# Mutating a nanobody against a Hyphomicrobiales surface antigen domain-containing protein

The target is a surface antigen domain-containing protein from Hyphomicrobiales.

Target sequence: MSDDDQLVTGSLKPQPVALSVPTGDAPQGIATTDWAQAKVALDQALKSRDTGASMPWQNTITGARGTSTPLGALKDNGCRDFRIGVVDSTGEHWVQGEACRDGKGTTLSQVRVLGRA

Starting nanobody, numbered sequentially along its chain: EVQLLESGGGEVQPGGSLRLSCAASGFTISEASNSWYRQAPGKQREWVSVIMQGGRIFYAESVKGRFTISRDNAKNTLYLQMSSLRAEDTAVYYCTSMQWYSSPSDKDKLYWGQGTLVTVKP

Here is the predicted structure of the unmutated complex.
Amino acid sequence: MSDDDQLVTGSLKPQPVALSVPTGDAPQGIATTDWAQAKVALDQALKSRDTGASMPWQNTITGARGTSTPLGALKDNGCRDFRIGVVDSTGEHWVQGEACRDGKGTTLSQVRVLGRA
Amino acid sequence: EVQLLESGGGEVQPGGSLRLSCAASGFTISEASNSWYRQAPGKQREWVSVIMQGGRIFYAESVKGRFTISRDNAKNTLYLQMSSLRAEDTAVYYCTSMQWYSSPSDKDKLYWGQGTLVTVKP
């Protein structure tokens, strides 16, 4: 079962931690715990002053690995595009969307799996 | 505009080796994520290997240790060196590319080559 939430919430923290890695359902074809790891890495990359930084991640339970990369500079709406690459037992998956940071955390929107056409 | 052209397929005995090539045009291969997939008769398409943006390389467990993905940026060409081939490696092999775009609304797909057939005699 991959519905454990140890990667999303952190071990001893109060439940407000869920707001610092904002909710969006895992994209189609990506395991929930893999997505949680990818989002943590994305949040780390977004906090970096290095605007091109690609943050690697892995899920040692599932064996999935990947990268989370903010794209470009802040857009007119105050958000940045992002791309997340996931490699798991079924192959490679690419996800793109927008990430918007405020004083409490990161909100993802327009999340799409690329290459499904 | 984007084109991917595979070559190097053929017949080989079990335990043999082949090198597949994928000539890319219309983009710079080092700036993309490039992969190999394969499809055996009657089966779903299966991911084989990838070089991700930034150079990280991953393999499917079934080919790890036997296949090596690489690229030659000067020739704009992706390679798959296959060794210790087995009957279950028989498939059409496809080269793919995921291009970088600034917005999801621009493009939503992988680009695919035409495929090259690899047959490993039983």
């Amino acid at each position: 079962m991959s519905d454990d939430d140890q990667l999303v919430t952190g071990s001893l923290k109060p439940q407000p931690v869920a707001l610092s890695v904002p909710t969006g359902d895992a994209p189609q074809g990506i395991a929930t715990t893999d997505w949680a790891q990818a989002k943590v890495a994305l949040d780390q990359a977004l906090k970096s002053r290095d605007t091109g930084a690609s943050m690697p991640w892995q899920n040692t339970i599932t064996g999935a690995r990947g990268t989370s990369t903010p794209l470009g500079a802040l857009k007119d709406n105050g958000c940045r595009d992002f791309r997340i690459g996931v490699v798991d037992s079924t192959g490679e998956h690419w996800v793109q969307g927008e990430a918007c940071r405020d004083g409490k955390g990161t909100t993802l929107s327009q999340v799409r799996v690329l290459g499904r056409a | 505009e984007v084109q991917l052209l595979e070559s190097g397929g053929g017949e080989v005995q079990p335990g043999g080796s082949l090198r597949l090539s994928c000539a890319a045009s219309g983009f710079t291969i080092s700036e993309a994520s490039n992969s190999w997939y394969r499809q055996a008769p009657g089966k779903q398409r299966e991911w084989v290997s990838v070089i991700m943006q930034g150079g990280r390389i991953f393999y499917a467990e079934s080919v790890k240790g036997r296949f090596t993905i690489s690229r030659d940026n000067a020739k704009n060409t992706l390679y798959l060196q296959m060794s210790s081939l087995r009957a279950e490696d028989t498939a059409v092999y496809y080269c793919t590319s995921m291009q970088w775009y600034s917005s999801p609304s621009d493009k939503d797909k992988l680009y695919w080559g035409q495929g090259t057939l690899v047959t490993v005699k039983p």

Every structure here is a prediction, and every effect comes from comparing computed interfaces rather than from measurement.

## Step 1: V50Y

Problem: What happens when the binder's Val50, in CDR2, becomes a larger, aromatic tyrosine?

Solution: The mutation is expected to reduce affinity. Neither the starting design nor the variant docks in a reliable position, so contacts cannot explain the result. Val50 stays.

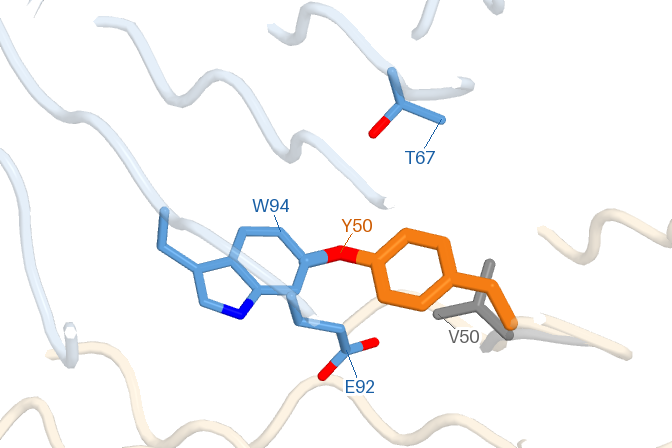
V50Y near target Thr67, Glu92 and Trp94, with the old binder overlaid on the new pose (old side chain gray, new one orange, target residues blue). Throughout, dashed lines are the polar contacts of just the one model drawn; the text follows the consensus of the predictions, so the two can differ.

## Step 2: S35G/M52D

Problem: Does it help to remove the side chain of the binder's Ser35 in CDR1 and put aspartate at Met52 in CDR2?

Solution: No, the pair is expected to reduce affinity and is dropped. The binder's placement remains uncertain, and the two effects cannot be separated.

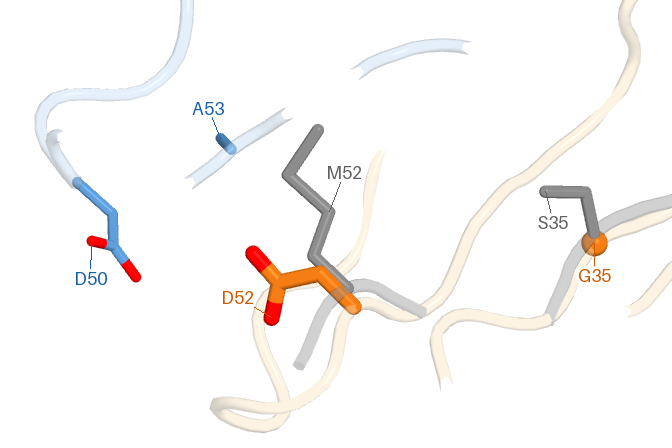
S35G/M52D with target Asp50 and Ala53, the old binder overlaid on the new pose.

## Step 3: S35R

Problem: How does a long, positively charged arginine fare in place of the binder's Ser35?

Solution: It is expected to reduce affinity relative to the start. There is still no trustworthy pose to interpret, and serine is retained.

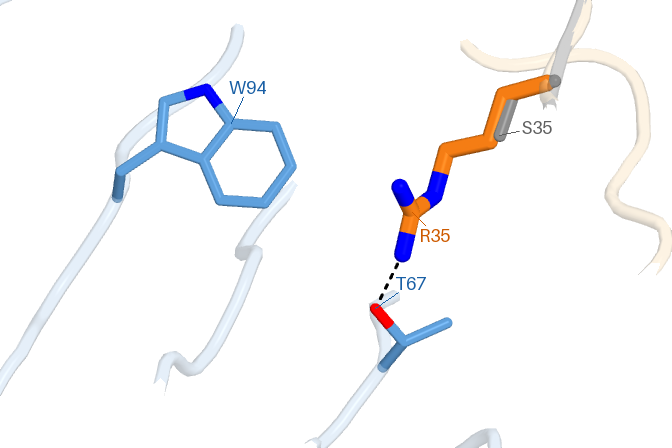
S35R with target Thr67 and Trp94, the old binder overlaid on the new pose.

## Step 4: F58R/D108F

Problem: What if the binder trades a ring for a charge at Phe58 in CDR2, and a charge for a ring at Asp108 in CDR3?

Solution: Reduced affinity is expected. With no dependable pose, the cause is unclear, and the start remains the best design so far.

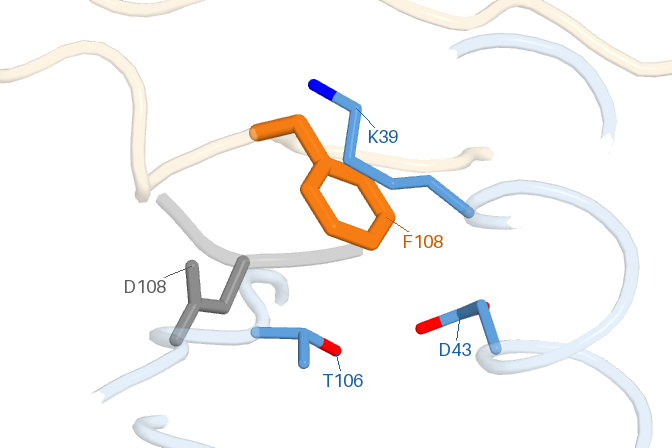
D108F with target Lys39, Asp43 and Thr106, the old binder overlaid on the new pose.

## Step 5: W100F

Problem: What follows from shrinking the binder's Trp100, in CDR3, to phenylalanine?

Solution: This is expected to enhance affinity greatly, and it is carried forward. The binder now adopts a credible pose, with Phe100 against target Arg83 and Trp94. A compact ring plausibly suits the flat surfaces of these side chains, although the uncertain starting pose does not reveal what tryptophan was doing.

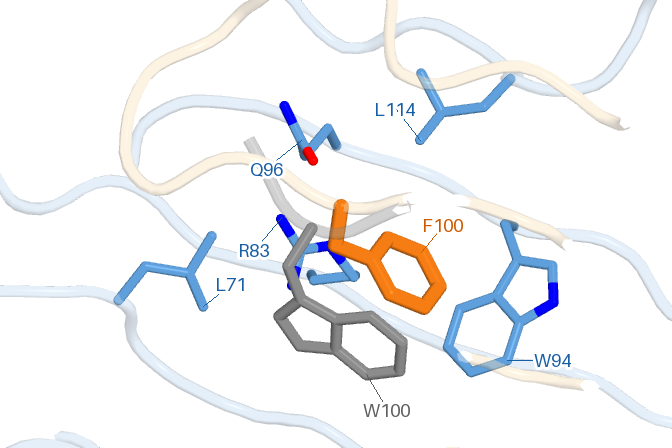
W100F among target Leu71, Arg83, Trp94, Gln96 and Leu114.

## Step 6: F58R

Problem: With Phe100 in place, what does arginine do as the sole change, at binder position 58?

Solution: It is expected to reduce affinity sharply, so Phe58 stays. The ring rests against target Arg65 and Val87, whereas the variant has no reliable pose. Losing that packing and bringing a positive charge near Arg65 are both plausible causes.

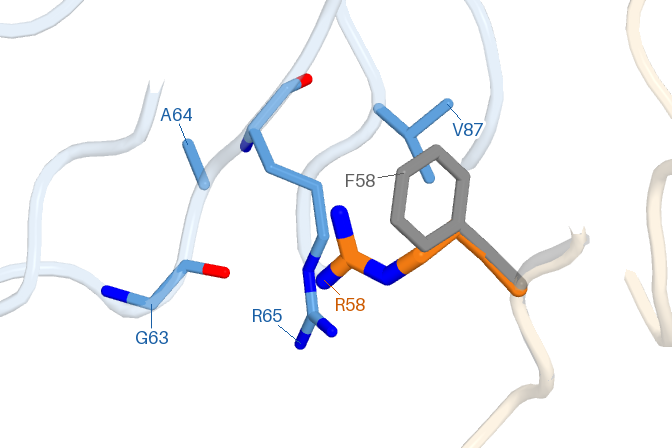
F58R with target Gly63, Ala64, Arg65 and Val87, the variant overlaid on the earlier pose.

## Step 7: F100Y/S105M

Problem: How does the binder respond when Phe100 gains a hydroxyl and Ser105, also in CDR3, becomes methionine?

Solution: A large reduction in affinity is expected, and neither mutation is kept. Beforehand, Phe100 lies against target Arg83 and Trp94, and Ser105 only grazes target Arg112. Afterward, the binder cannot be placed with confidence. Burying a hydroxyl may be costly, but methionine could also be responsible.

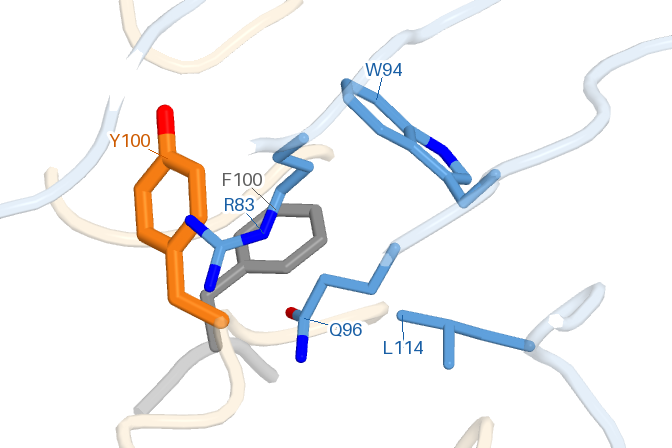
F100Y with target Arg83, Trp94, Gln96 and Leu114, the variant overlaid on the earlier pose.

## Step 8: M98R

Problem: What is the effect of replacing the binder's nonpolar Met98, in CDR3, with arginine?

Solution: The mutation is expected to enhance affinity and joins the best design so far. Arg98 preserves methionine's contacts with target Trp94 and Leu114 and adds a hydrogen bond to the backbone of target Gly115. Its hydrocarbon stem apparently stands in for methionine while its polar tip reaches a new partner. Elsewhere, binder Ser33 gains a hydrogen bond to target Glu92, and framework residues Tyr37 and Trp112 meet target Ala117.

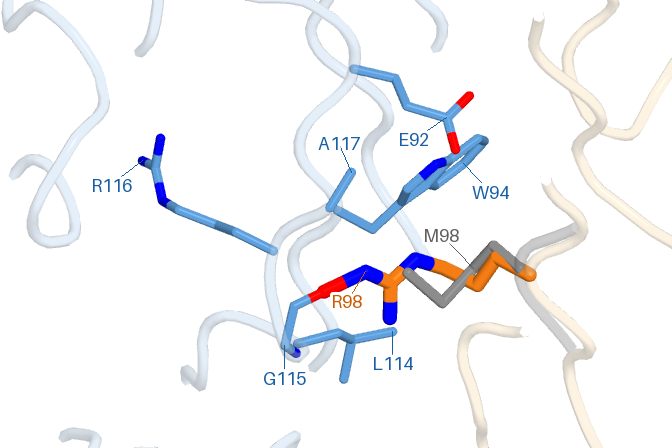
M98R with target Glu92, Trp94 and Leu114 through Ala117, the old binder overlaid on the new pose.

## Step 9: S33F/S105Q

Problem: Suppose two binder serines grow, Ser33 in CDR1 to phenylalanine and Ser105 to glutamine. What results?

Solution: Together they are expected to reduce affinity greatly, so both serines stay. Phe33 still touches target Trp94 but cannot make serine's hydrogen bond to target Glu92, which bonds to binder Tyr37 instead. Gln105 loses the faint contact with target Arg112. Crowding at position 33 is a possible cause, though neither mutation is tested alone.

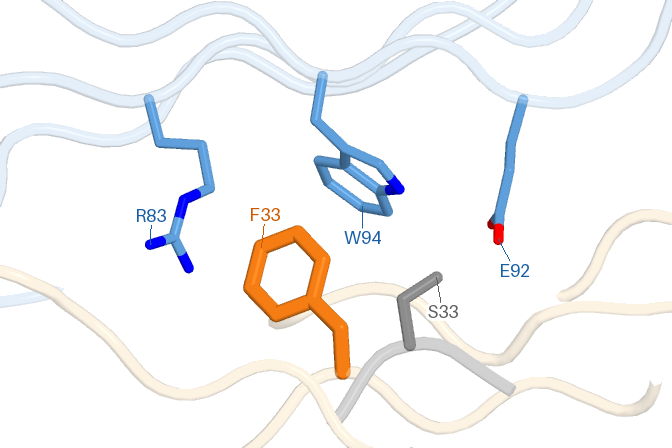
S33F beside target Arg83, Glu92 and Trp94.

## Step 10: R56T/F100W

Problem: What happens if the binder's Arg56, in CDR2, shortens to threonine while tryptophan returns at position 100?

Solution: Affinity is expected to stay about the same, and the pair is not adopted. Thr56 keeps target Thr67 but loses Pro56, while Trp100 keeps target Arg83 but loses Trp94 and Leu114. Other contacts shift both ways, and gains such as binder Trp47 against target Glu92 may compensate. Tryptophan at 100 is thus tolerated in at least one setting.

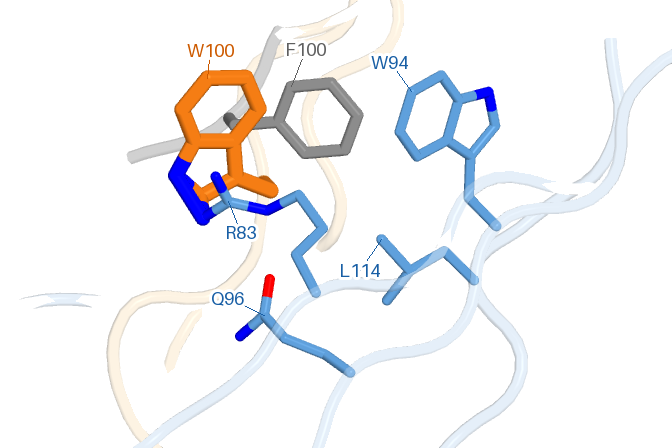
F100W beside target Arg83, Trp94, Gln96 and Leu114.

## Step 11: D106S

Problem: Does it matter if the binder's acidic Asp106, in CDR3, becomes a neutral serine?

Solution: Little change in affinity is expected. Either residue merely brushes target Arg112, which suggests that the charge contributes little. Asp106 is retained.

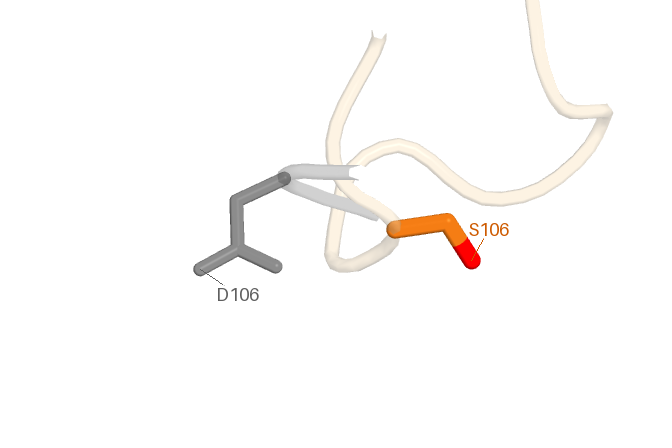
D106S, the old binder overlaid on the new pose, with no target residue near enough to draw.

## Step 12: D108S

Problem: What does the same exchange do at the binder's Asp108?

Solution: It is expected to leave affinity roughly unchanged, and Asp108 stays. Aspartate lies against target Leu114, which serine hardly reaches. Binder Arg98 also loses Leu114, while binder Tyr37 gains a hydrogen bond to the backbone of target Glu92 and binder Phe58 trades target Val87 for Gly66. These shifts seem to balance.

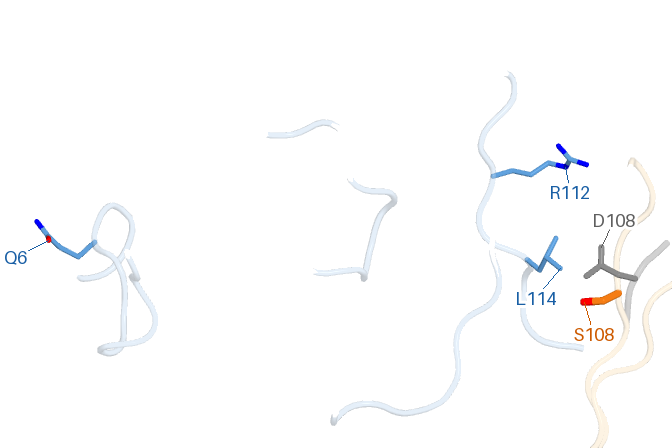
D108S near target Gln6, Arg112 and Leu114.

## Step 13: Q53D/P104I

Problem: How does the binder fare with aspartate for Gln53 in CDR2 and isoleucine for Pro104 in CDR3?

Solution: The pair is expected to enhance affinity greatly, and both mutations are carried forward. Where Gln53 makes a hydrogen bond to target Arg83, Asp53 forms a salt bridge. It also contacts target Thr69 and Trp94 and makes a backbone hydrogen bond to target Ser54. Ile104 leans on target Arg112, replacing proline's backbone hydrogen bond to that residue and its contact with target Asp81.

Nearby, binder Met52 settles against target Thr67 and Val86, and binder Tyr37 takes over from Ser33 in bonding to target Glu92. Charge pairing is an attractive explanation, but this step cannot divide the credit.

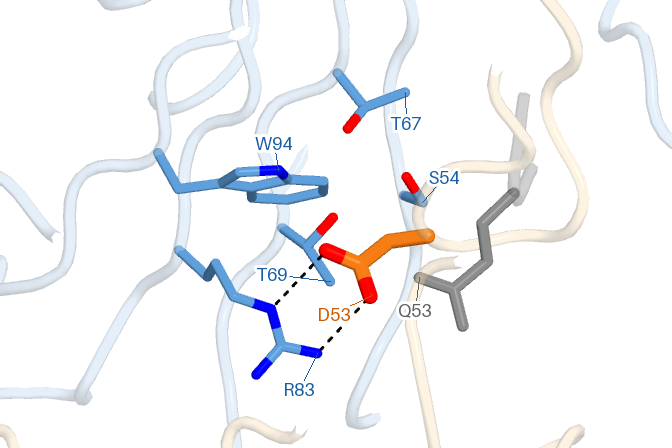
Q53D among target Ser54, Thr67, Thr69, Arg83 and Trp94.

## Step 14: R98M/F100W

Problem: What if binder positions 98 and 100 now revert to methionine and tryptophan?

Solution: The double reversion is expected to reduce affinity greatly and is discarded. Met98 still meets target Trp94 and Leu114 but lacks the bond to Gly115. Trp100 touches target Arg83 and Trp94 but not Leu114. Farther away, binder Met52 loses target Val86, and binder Asp53 loses target Ser54 and Thr69. Since tryptophan is tolerated in step 10, losing Arg98 may matter more, though the backgrounds differ.

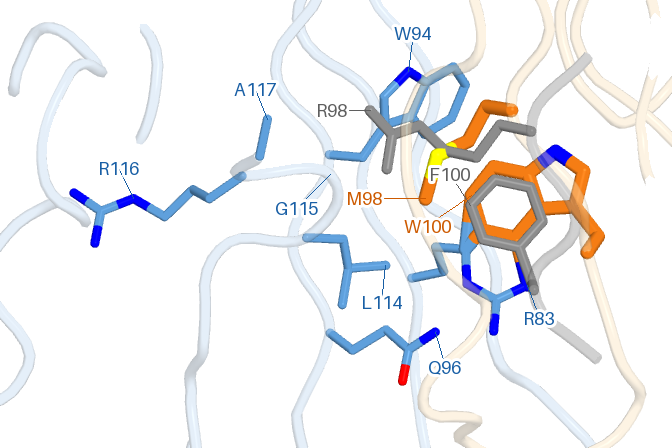
R98M/F100W with target Arg83, Trp94, Gln96 and Leu114 through Ala117.

## Step 15: R56H

Problem: How does histidine compare with arginine at binder position 56?

Solution: Similar affinity is expected, so Arg56 remains. His56 keeps the contacts with target Pro56 and Thr67 and adds a hydrogen bond to the backbone of target Ser54. Binder Trp47 gains target Glu92, while binder Arg98 loses target Leu114. An extra hydrogen bond need not bring a net gain.

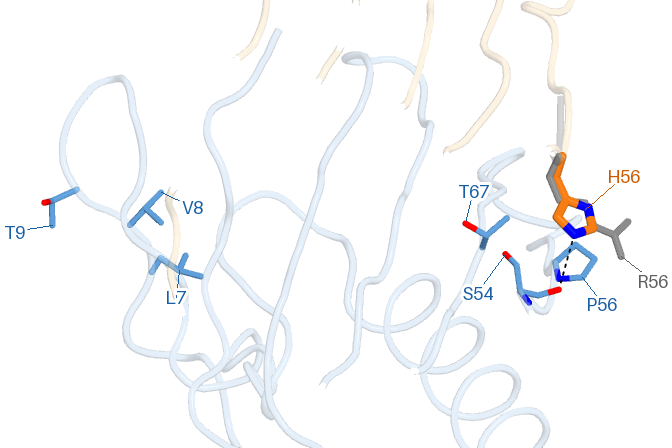
R56H near target Leu7, Val8, Thr9, Ser54, Pro56 and Thr67.

## Step 16: K107P

Problem: What comes of putting a rigid proline at the binder's Lys107, in CDR3?

Solution: No appreciable change in affinity is expected. Neither residue makes lasting contact with the target, and the loop appears to accept the constraint. Lys107 stays.

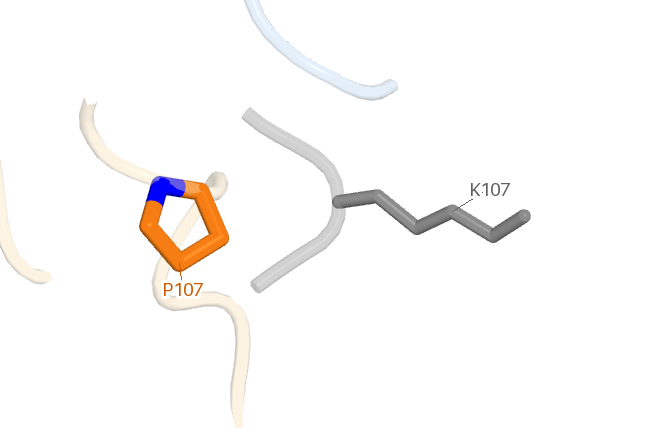
K107P, the old binder overlaid on the new pose, with no target residue near enough to draw.

## Step 17: D53Y

Problem: What happens when the binder's Asp53 gives way to an aromatic tyrosine?

Solution: The mutation is expected to reduce affinity greatly, so aspartate is kept. Tyr53 still touches target Trp94 but loses the salt bridge to Arg83, the backbone bond to Ser54 and the contact with Thr69. Target Glu92 also switches from binder Tyr37 back to Ser33. This single mutation supports a preference for a small, acidic side chain here, without separating size from charge.

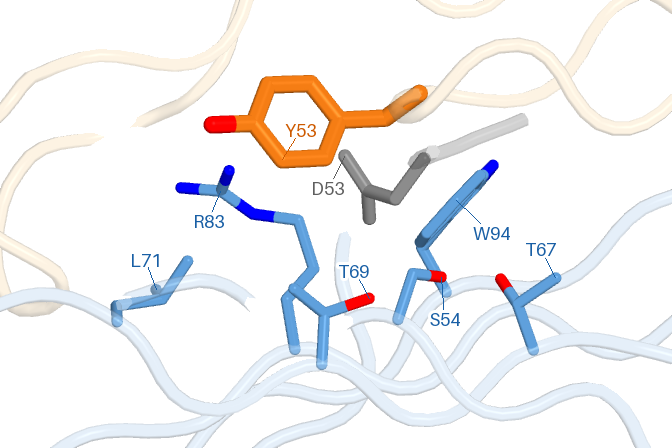
D53Y among target Ser54, Thr67, Thr69, Leu71, Arg83 and Trp94.

## What this target wants from a binder

The best design overall comes from step 13 and carries Q53D/M98R/W100F/P104I. Its interface is predicted with confidence, and its mutations are expected to enhance affinity greatly over the start.

Final sequence: EVQLLESGGGEVQPGGSLRLSCAASGFTISEASNSWYRQAPGKQREWVSVIMDGGRIFYAESVKGRFTISRDNAKNTLYLQMSSLRAEDTAVYYCTSRQFYSSISDKDKLYWGQGTLVTVKP

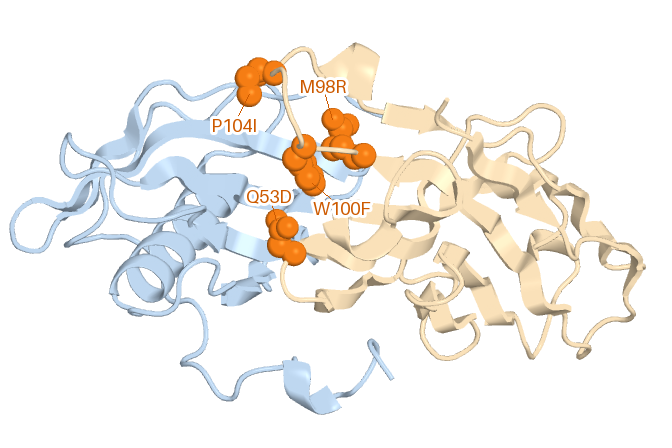
The final complex, with the target pale blue, the binder pale orange and side chains that differ from the start as orange spheres.

The predictions favor a binder that covers the target's strands around Arg83 and Trp94 and reaches its C-terminal residues. In CDR3, they favor phenylalanine at 100 against target Arg83, Trp94 and Leu114, and arginine at 98 to combine packing with a bond to target Gly115. Binder Ile104 meets target Arg112, but its own contribution is untested.

In CDR2, they favor a small acid at 53 facing target Arg83 and an aromatic ring at 58 beside target Arg65, with the binder's flexible Met52 lying across the strands. Binder Ser35 and Tyr37 offer hydrogen bonds to target Glu92, while binder Tyr37, Leu110 and Trp112 gather around target Ala117. Binder positions 56 and 106 through 108 tolerate the changes tried once a pose is established.

The predictions argue against arginine at binder position 58 and tyrosine at 53, and, without a structural explanation, tyrosine at 50 and arginine at 35. Bulk at 33 and larger rings at 100 call for caution, though much of that evidence comes from paired mutations and tryptophan's effect appears to depend on its surroundings.